Substitutions in a nanobody designed against a HicB-like antitoxin

The target is a protein containing a HicB-like antitoxin domain, and the sequence here may cover only that domain. The site spans strands, loops and a helical surface, mixing many acidic side chains with hydrophobic patches.

Target sequence: MEYAVQIDREGDAFVVSSRDLPELNSVGYSLDEALTEALDGIETALMIYYMDGKQAIPLPTEAREGEHLINLPAQVAVKIALYNEMIKQKITRAELGRRLHWQQAQVNRLWSLDHSTKLESIEAAFKALDKKIELVVA

Starting nanobody (VHH): ELQLVESGGGLVQAGGSLTVSCAASGFPISRNLMHWSRQAPGKERELVATIYRRGSTGYADTVKGRFTISRDNAKNTLYLQMNSLKPEDTAMYYCARGPGLYSPGTYWGQGTQVTVSG

This is the structural model for those sequences.
């Protein structure tokens, strides 16, 4: 899963934006820094503006000429998929916790992109939604 | 309602130090990209320093080594410690949330004046 970003110059700054994530808000003081910090910007936008249970996270579209692809870690991508499935099924964090017999803190960690969640826990969460993870190595 | 309120500006002698602060409300600064920018009379506004969500920092070459950006997440307050001040640092200093000077979605405070004499 990769979001396309555009980088524009504003004086000494390199400004990062995305057509797919209008809330993305990142800069760097070199091209390399802007690209390195863009993942942190994407994760921030996801957690602040989307992962509140109110709306689905927009999935990436194909990059246009001049855009850069920001590759998401697999655990971030799978947490996006879990969140969007919960929105689609209208399942709350509280309901997921009841199905799994998990404490609130454990359920909340599934929606934290800063936490590493065990694969077994992610699989259990999808199973509680009647979904199966399928692995594809490209 | 989002608010950014800068304070701590003033008159300082060349070679001196000053800390400006920015109190934020309506959003957590710890989960946002935060900047200091400045605008000198007759010049365009420029980005000065940035603090990223995970705490790394970036600086414009003109201030690197002299200025330090930091934050206090419990107080939701951003800081700029300015050392070895020069007359060229004289400007209105703005706290900002957002991608940059002219990008859509950038939110600015009203600014605090820093004047360096000598």
């Amino acid at each position: 899963m990769e979001y396309a970003v555009q980088i524009d110059r504003e004086g000494d700054a390199f400004v990062v934006s995305s057509r797919d994530l209008p809330e993305l808000n990142s800069v760097g003081y070199s091209l390399d820094e802007a690209l390195t910090e863009a993942l942190d910007g994407i994760e921030t936008a996801l957690m602040i503006y989307y992962m509140d249970g109110k709306q689905a996270i927009p999935l990436p579209t194909e990059a246009r000429e001049g855009e850069h692809l920001i590759n998401l870690p697999a655990q971030v991508a799978v947490k996006i998929a879990l969140y969007n499935e919960m929105i689609k099924q209208k399942i709350t964090r509280a309901e997921l916790g009841r199905r799994l017999h998990w404490q609130q803190a454990q359920v909340n960690r599934l929606w934290s992109l800063d936490h590493s969640t065990k694969l077994e826990s992610i699989e259990a969460a999808f199973k509680a939604l009647d979904k199966k993870i399928e692995l594809v190595v490209a | 309602e989002l608010q950014l309120v800068e304070s701590g500006g003033g008159l300082v002698q060349a070679g001196g130090s000053l800390t400006v602060s920015c109190a934020a409300s309506g959003f957590p600064i710890s989960r946002n990209l935060m900047h200091w920018s400045r605008q000198a009379p007759g010049k365009e506004r420029e980005l000065v320093a940035t603090i990223y969500r995970r705490g790394s920092t970036g600086y414009a070459d003109t201030v690197k080594g002299r200025f330090t950006i930091s934050r206090d997440n419990a107080k939701n307050t951003l800081y700029l410690q300015m050392n070895s001040l020069k007359p060229e640092d004289t400007a209105m200093y703005y706290c900002a949330r957002g991608p940059g000077l002219y990008s859509p979605g950038t939110y600015w405070g009203q600014g605090t004046q820093v004047t360096v004499s000598g």

All structures and changes in binding described here are computed, and none is measured. Numbering runs sequentially along each chain, with no antibody scheme. Target residues are always labelled as such, and all others belong to the nanobody.

In the starting model, CDR2 residues T50 and Y52 lie against target V27, while R53 and R54 form salt bridges with target D40, E43 and D114. Each trial is built on and compared with the template, meaning the best design so far.

Trial 1 is L101G/Y102P in CDR3, and the predicted effect is positive. L101 only grazes target E10, whereas G101 makes a backbone-to-backbone hydrogen bond with target N25. P102 gives up the tyrosine's packing on target E10. A flexible glycine beside a rigid proline may reshape the loop favorably, though neither can be credited alone. Both enter the template.

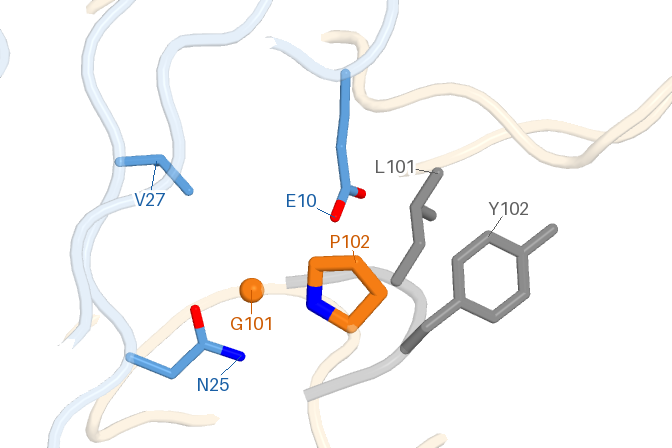
L101G/Y102P near target E10, N25 and V27, with the old binder overlaid on the new pose, old side chains gray, new ones orange and target residues blue. The close-ups each come from a single predicted structure, whose polar contacts are dashed; the text counts only contacts that most of the models share.

Trial 2, N32R/T50D/Y52R, has a strongly negative predicted effect. In the template, N32 brushes target T44 and I48, T50 packs against target V27 and Y29, and Y52 hydrogen bonds to the backbone of target V27. The variant cannot be placed reliably, so its contacts are unknown. One plausible cost is putting aspartate against a hydrophobic patch on an acidic surface.

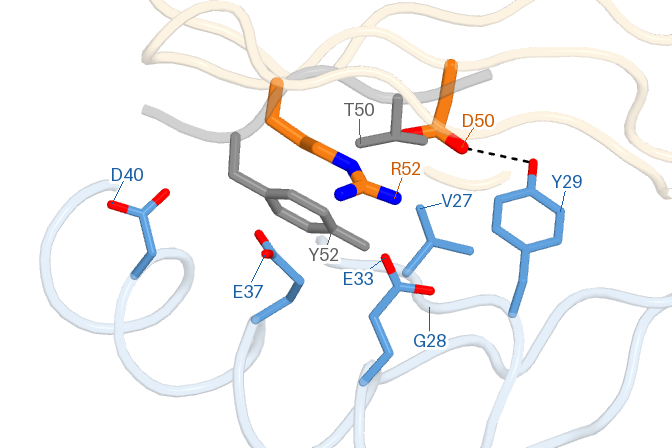
Y52R and T50D with target V27, Y29, E33 and E37.

For trial 3, R54I/G98N, the prediction is strongly negative. Isoleucine cannot keep the salt bridge from R54 to target E43. G98 has no stable contact, but asparagine could restrict its backbone. With no trustworthy model of the complex, either substitution could be responsible.

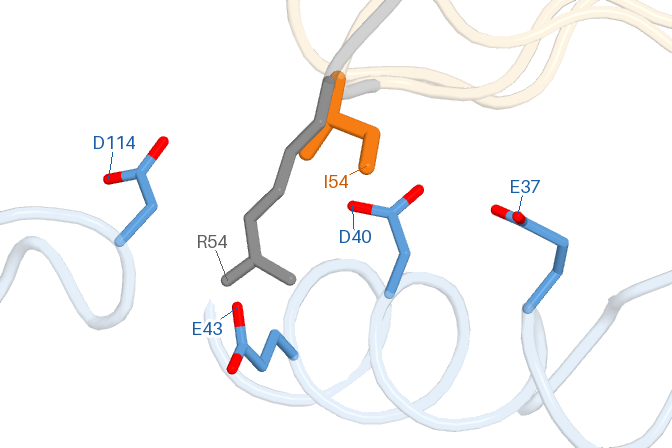
R54I with target E37, D40, E43 and D114.

Trial 4 makes G58K/Y59F, with a large negative predicted effect. Both original residues only skim target Y29, and G58 also lies near target E33. No dependable pose emerges, though lysine may need more room than the glycine leaves.

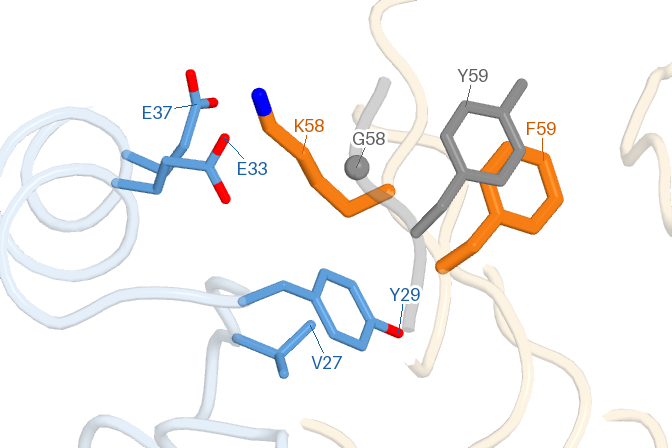
G58K/Y59F with target V27, Y29, E33 and E37.

In trial 5, P99G gives a positive predicted effect. Proline rests against target A45 and Y49, while glycine hydrogen bonds through its backbone to target N25, including that residue's main chain. Neighboring G100 also gains a bond to target N25. Removing the proline ring frees a backbone NH and loosens the loop, which probably allows this pairing. P99G is carried forward.

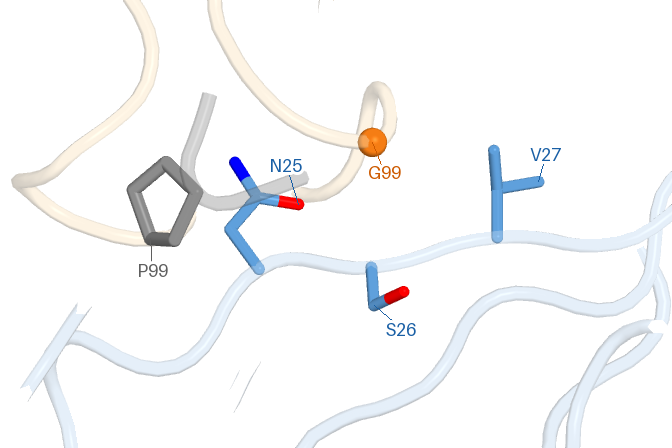
P99G with target N25, S26 and V27, the old binder overlaid on the new pose.

Trial 6 is G100Q, and its predicted effect is strongly negative. The backbone bond from G100 to target N25 dwindles to a glancing contact. G99 also loses a bond to that residue, and S103 loses its bonds to the backbone of target P22 and E23. The loop may depend on a conformation that glycine adopts easily.

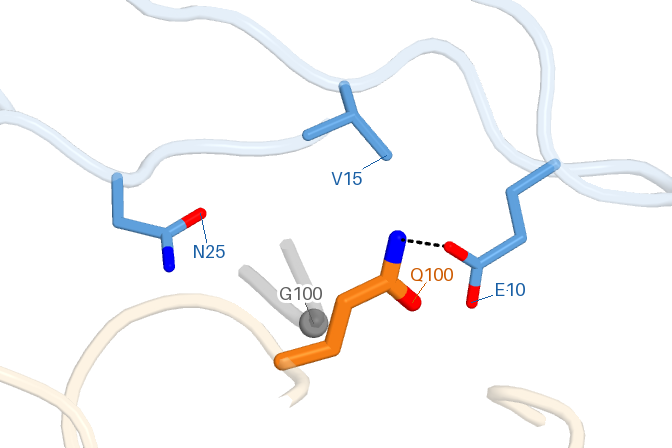
G100Q with target E10, V15 and N25.

Trial 7, P102Y, comes out negative in the prediction. Neither residue holds a steady contact with the target, so direct contacts do not explain this. Elsewhere, hydrogen bonds from S56 to target E37 and from S103 to target E23 disappear. Proline may help indirectly by restraining CDR3, and it stays.

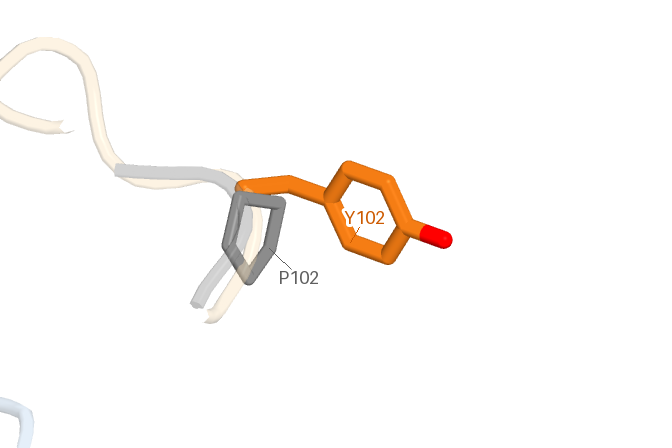
P102Y, with no target residue close enough to draw.

Trial 8 combines N32F/G101L/G105Y, and the predicted effect is positive. F32 in CDR1 packs against target I48, which asparagine hardly reached. Y105 lies against target P22, E23 and Y49, where glycine offered little contact. Position 101 remains marginal, near target E10 and V15. The aromatic rings plausibly cover enough surface to outweigh the contacts that S103 loses, but the trial does not separate the substitutions. All three join the template.

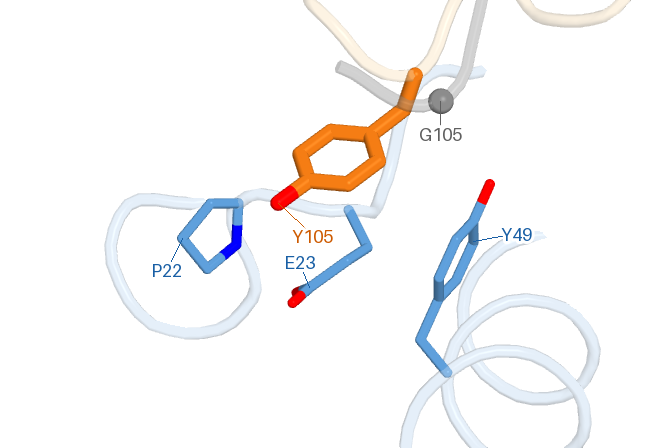
G105Y with target P22, E23 and Y49.

The predicted effect of trial 9, R53H/G100H/L101W, is strongly negative. R53 forms salt bridges with target D40, E43 and D114 and a hydrogen bond with target T44, whereas the shorter, mostly neutral histidine just rests on target T44. H100 and W101 find new contacts around target P22, but the pose shifts and F32 leaves target I48. Lost charge pairing and the loss of glycine at 100 are both likely costs.

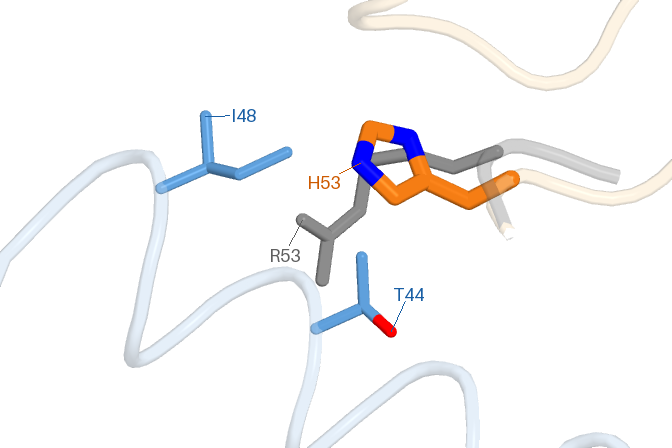
R53H with target T44 and I48, the old binder overlaid on the new pose.

Trial 10, Y52N/L101P/Y105G, has a large negative predicted effect. In the template, Y52 hydrogen bonds to target E33 and the backbone of target V27, and lies along target E33 and E37. The variant removes this ring and that of Y105 while adding a proline to CDR3. Its pose is too uncertain to apportion the damage.

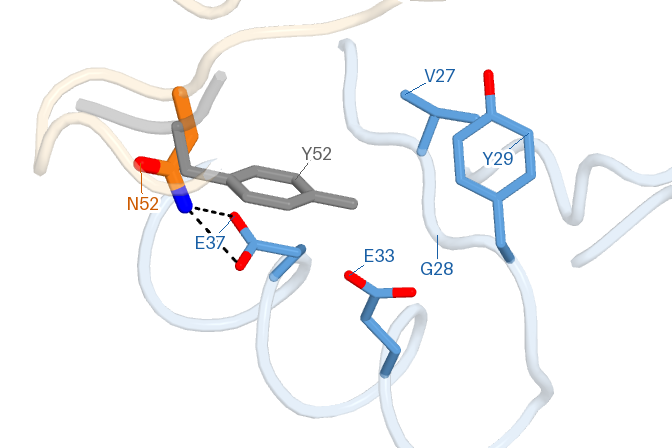
Y52N with target V27, G28, Y29, E33 and E37.

With Y52R/L101I in trial 11, the predicted effect is roughly neutral. Arginine keeps the bond to the target V27 backbone and the packing on target E33 and E37, and forms a salt bridge with target E33. I101 packs against target V15, but L47, T50 and G99 each lose some contact. Arginine seems long enough to stand in for tyrosine, which points suspicion in trial 2 toward N32R or T50D. The template is unchanged.

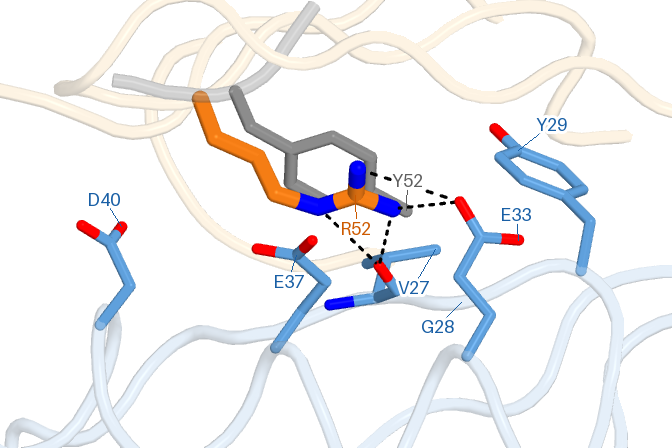
Y52R with target V27, E33 and E37.

Trial 12 introduces G58I/R97K, and the prediction is strongly negative. Lysine preserves the hydrogen bond from position 97 to target Y49. I58 presses against target G28, Y29 and E33, while T50 loses its hold on target Y29 and Y52 its bond to target E33. Together with trial 4, this suggests that bulk at 58 disturbs neighboring contacts, although neither trial isolates it.

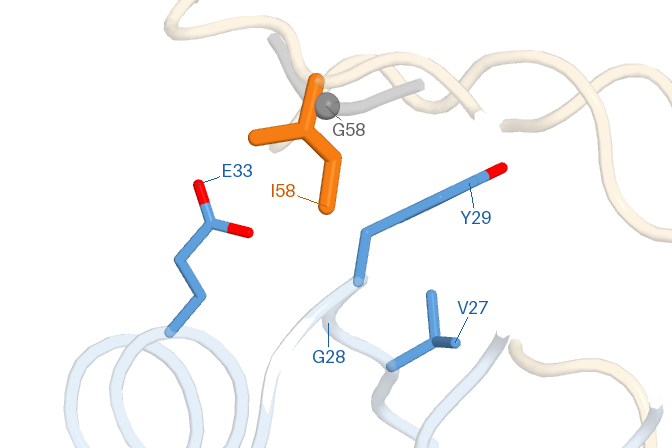
G58I with target V27, G28, Y29 and E33.

Trial 13, L101F, leaves predicted binding about the same. Phenylalanine settles against target E10, which leucine only brushes, and other contacts hold. A hydrophobic ring presumably gains little beside a glutamate. The template keeps L101.

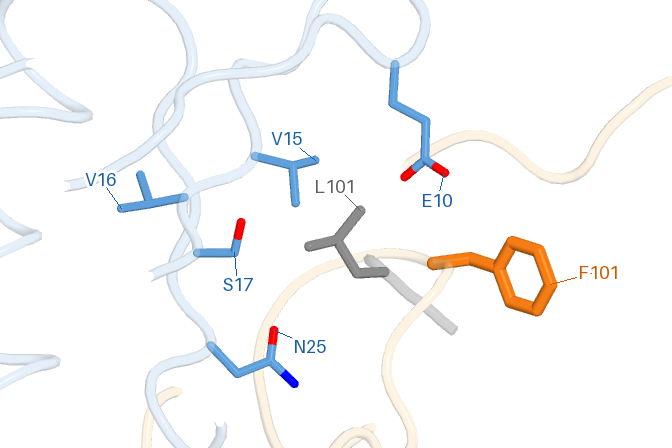
L101F with target E10, V15 and N25.

For Y52N/L101P in trial 14, the predicted effect is strongly negative. As in trial 10, there is no reliable pose, even though Y105 is present. Asparagine is probably too short to span the target V27 backbone and target E33 as tyrosine and arginine do, but the proline could also contribute.

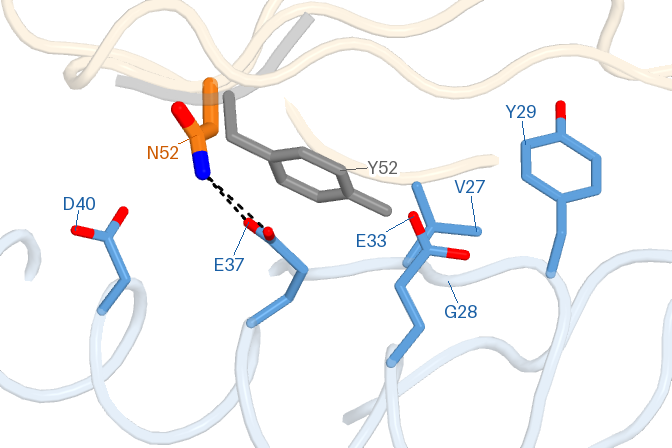
Y52N with target V27, E33, E37 and D40.

Trial 15 is L101P/Y105G, with a negative predicted effect. P101 has no steady contact, and G105 trades the tyrosine's packing on target P22, E23 and Y49 for a faint touch on target N25. L47 and Y52 also lose some packing. Trial 10 differs only by adding Y52N and fares worse, supporting a real predicted cost for asparagine at 52.

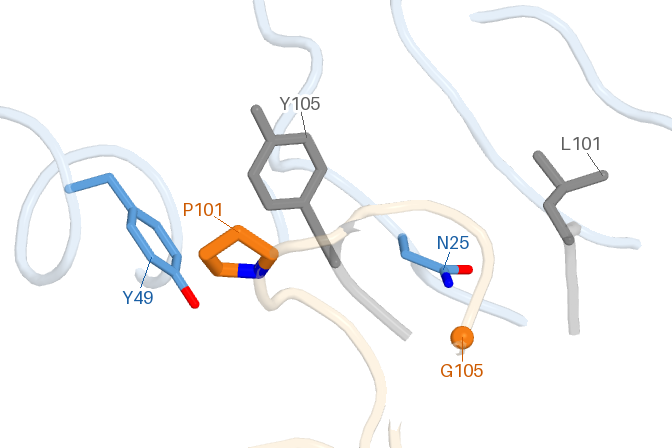
Y105G and L101P with target N25 and Y49, the old binder overlaid on the new pose.

The best design overall is the template from trial 8. It differs from the start by N32F/P99G/Y102P/G105Y, with position 101 back at leucine. The combined predicted effect is strongly positive, and the interface is modelled with confidence.

Final sequence: ELQLVESGGGLVQAGGSLTVSCAASGFPISRFLMHWSRQAPGKERELVATIYRRGSTGYADTVKGRFTISRDNAKNTLYLQMNSLKPEDTAMYYCARGGGLPSPYTYWGQGTQVTVSG

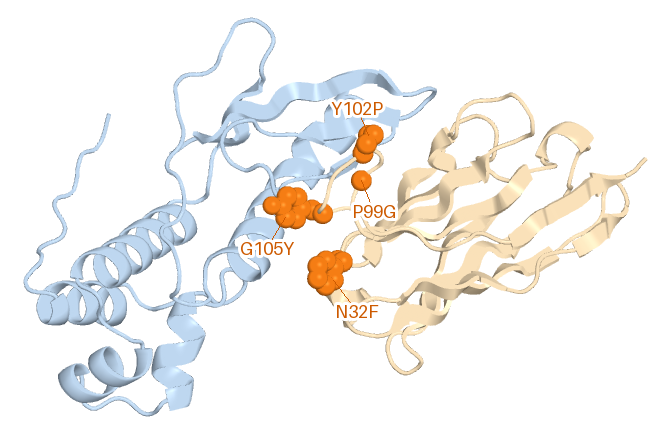
The final complex, with the target pale blue, the nanobody pale orange and side chains that differ from the start as orange spheres.

The predictions favor a binder anchored through CDR2, with arginines at 53 and 54 facing target D40, E43 and D114, and a long hydrogen-bonding side chain, tyrosine or arginine, at 52. In the best model, L33, L47 and T50 cover the patch around target V27 and Y29, and aromatics at 32 and 105 meet target I48 and Y49. In CDR3, the predictions favor glycines at 99 and 100 beside target N25 and proline at 102, while 101 accepts leucine, isoleucine or phenylalanine. They disfavor asparagine at 52 and glutamine at 100. On the weaker evidence of combined substitutions, they also disfavor bulk at 58, aspartate at 50 and the loss of either arginine at 53 or 54.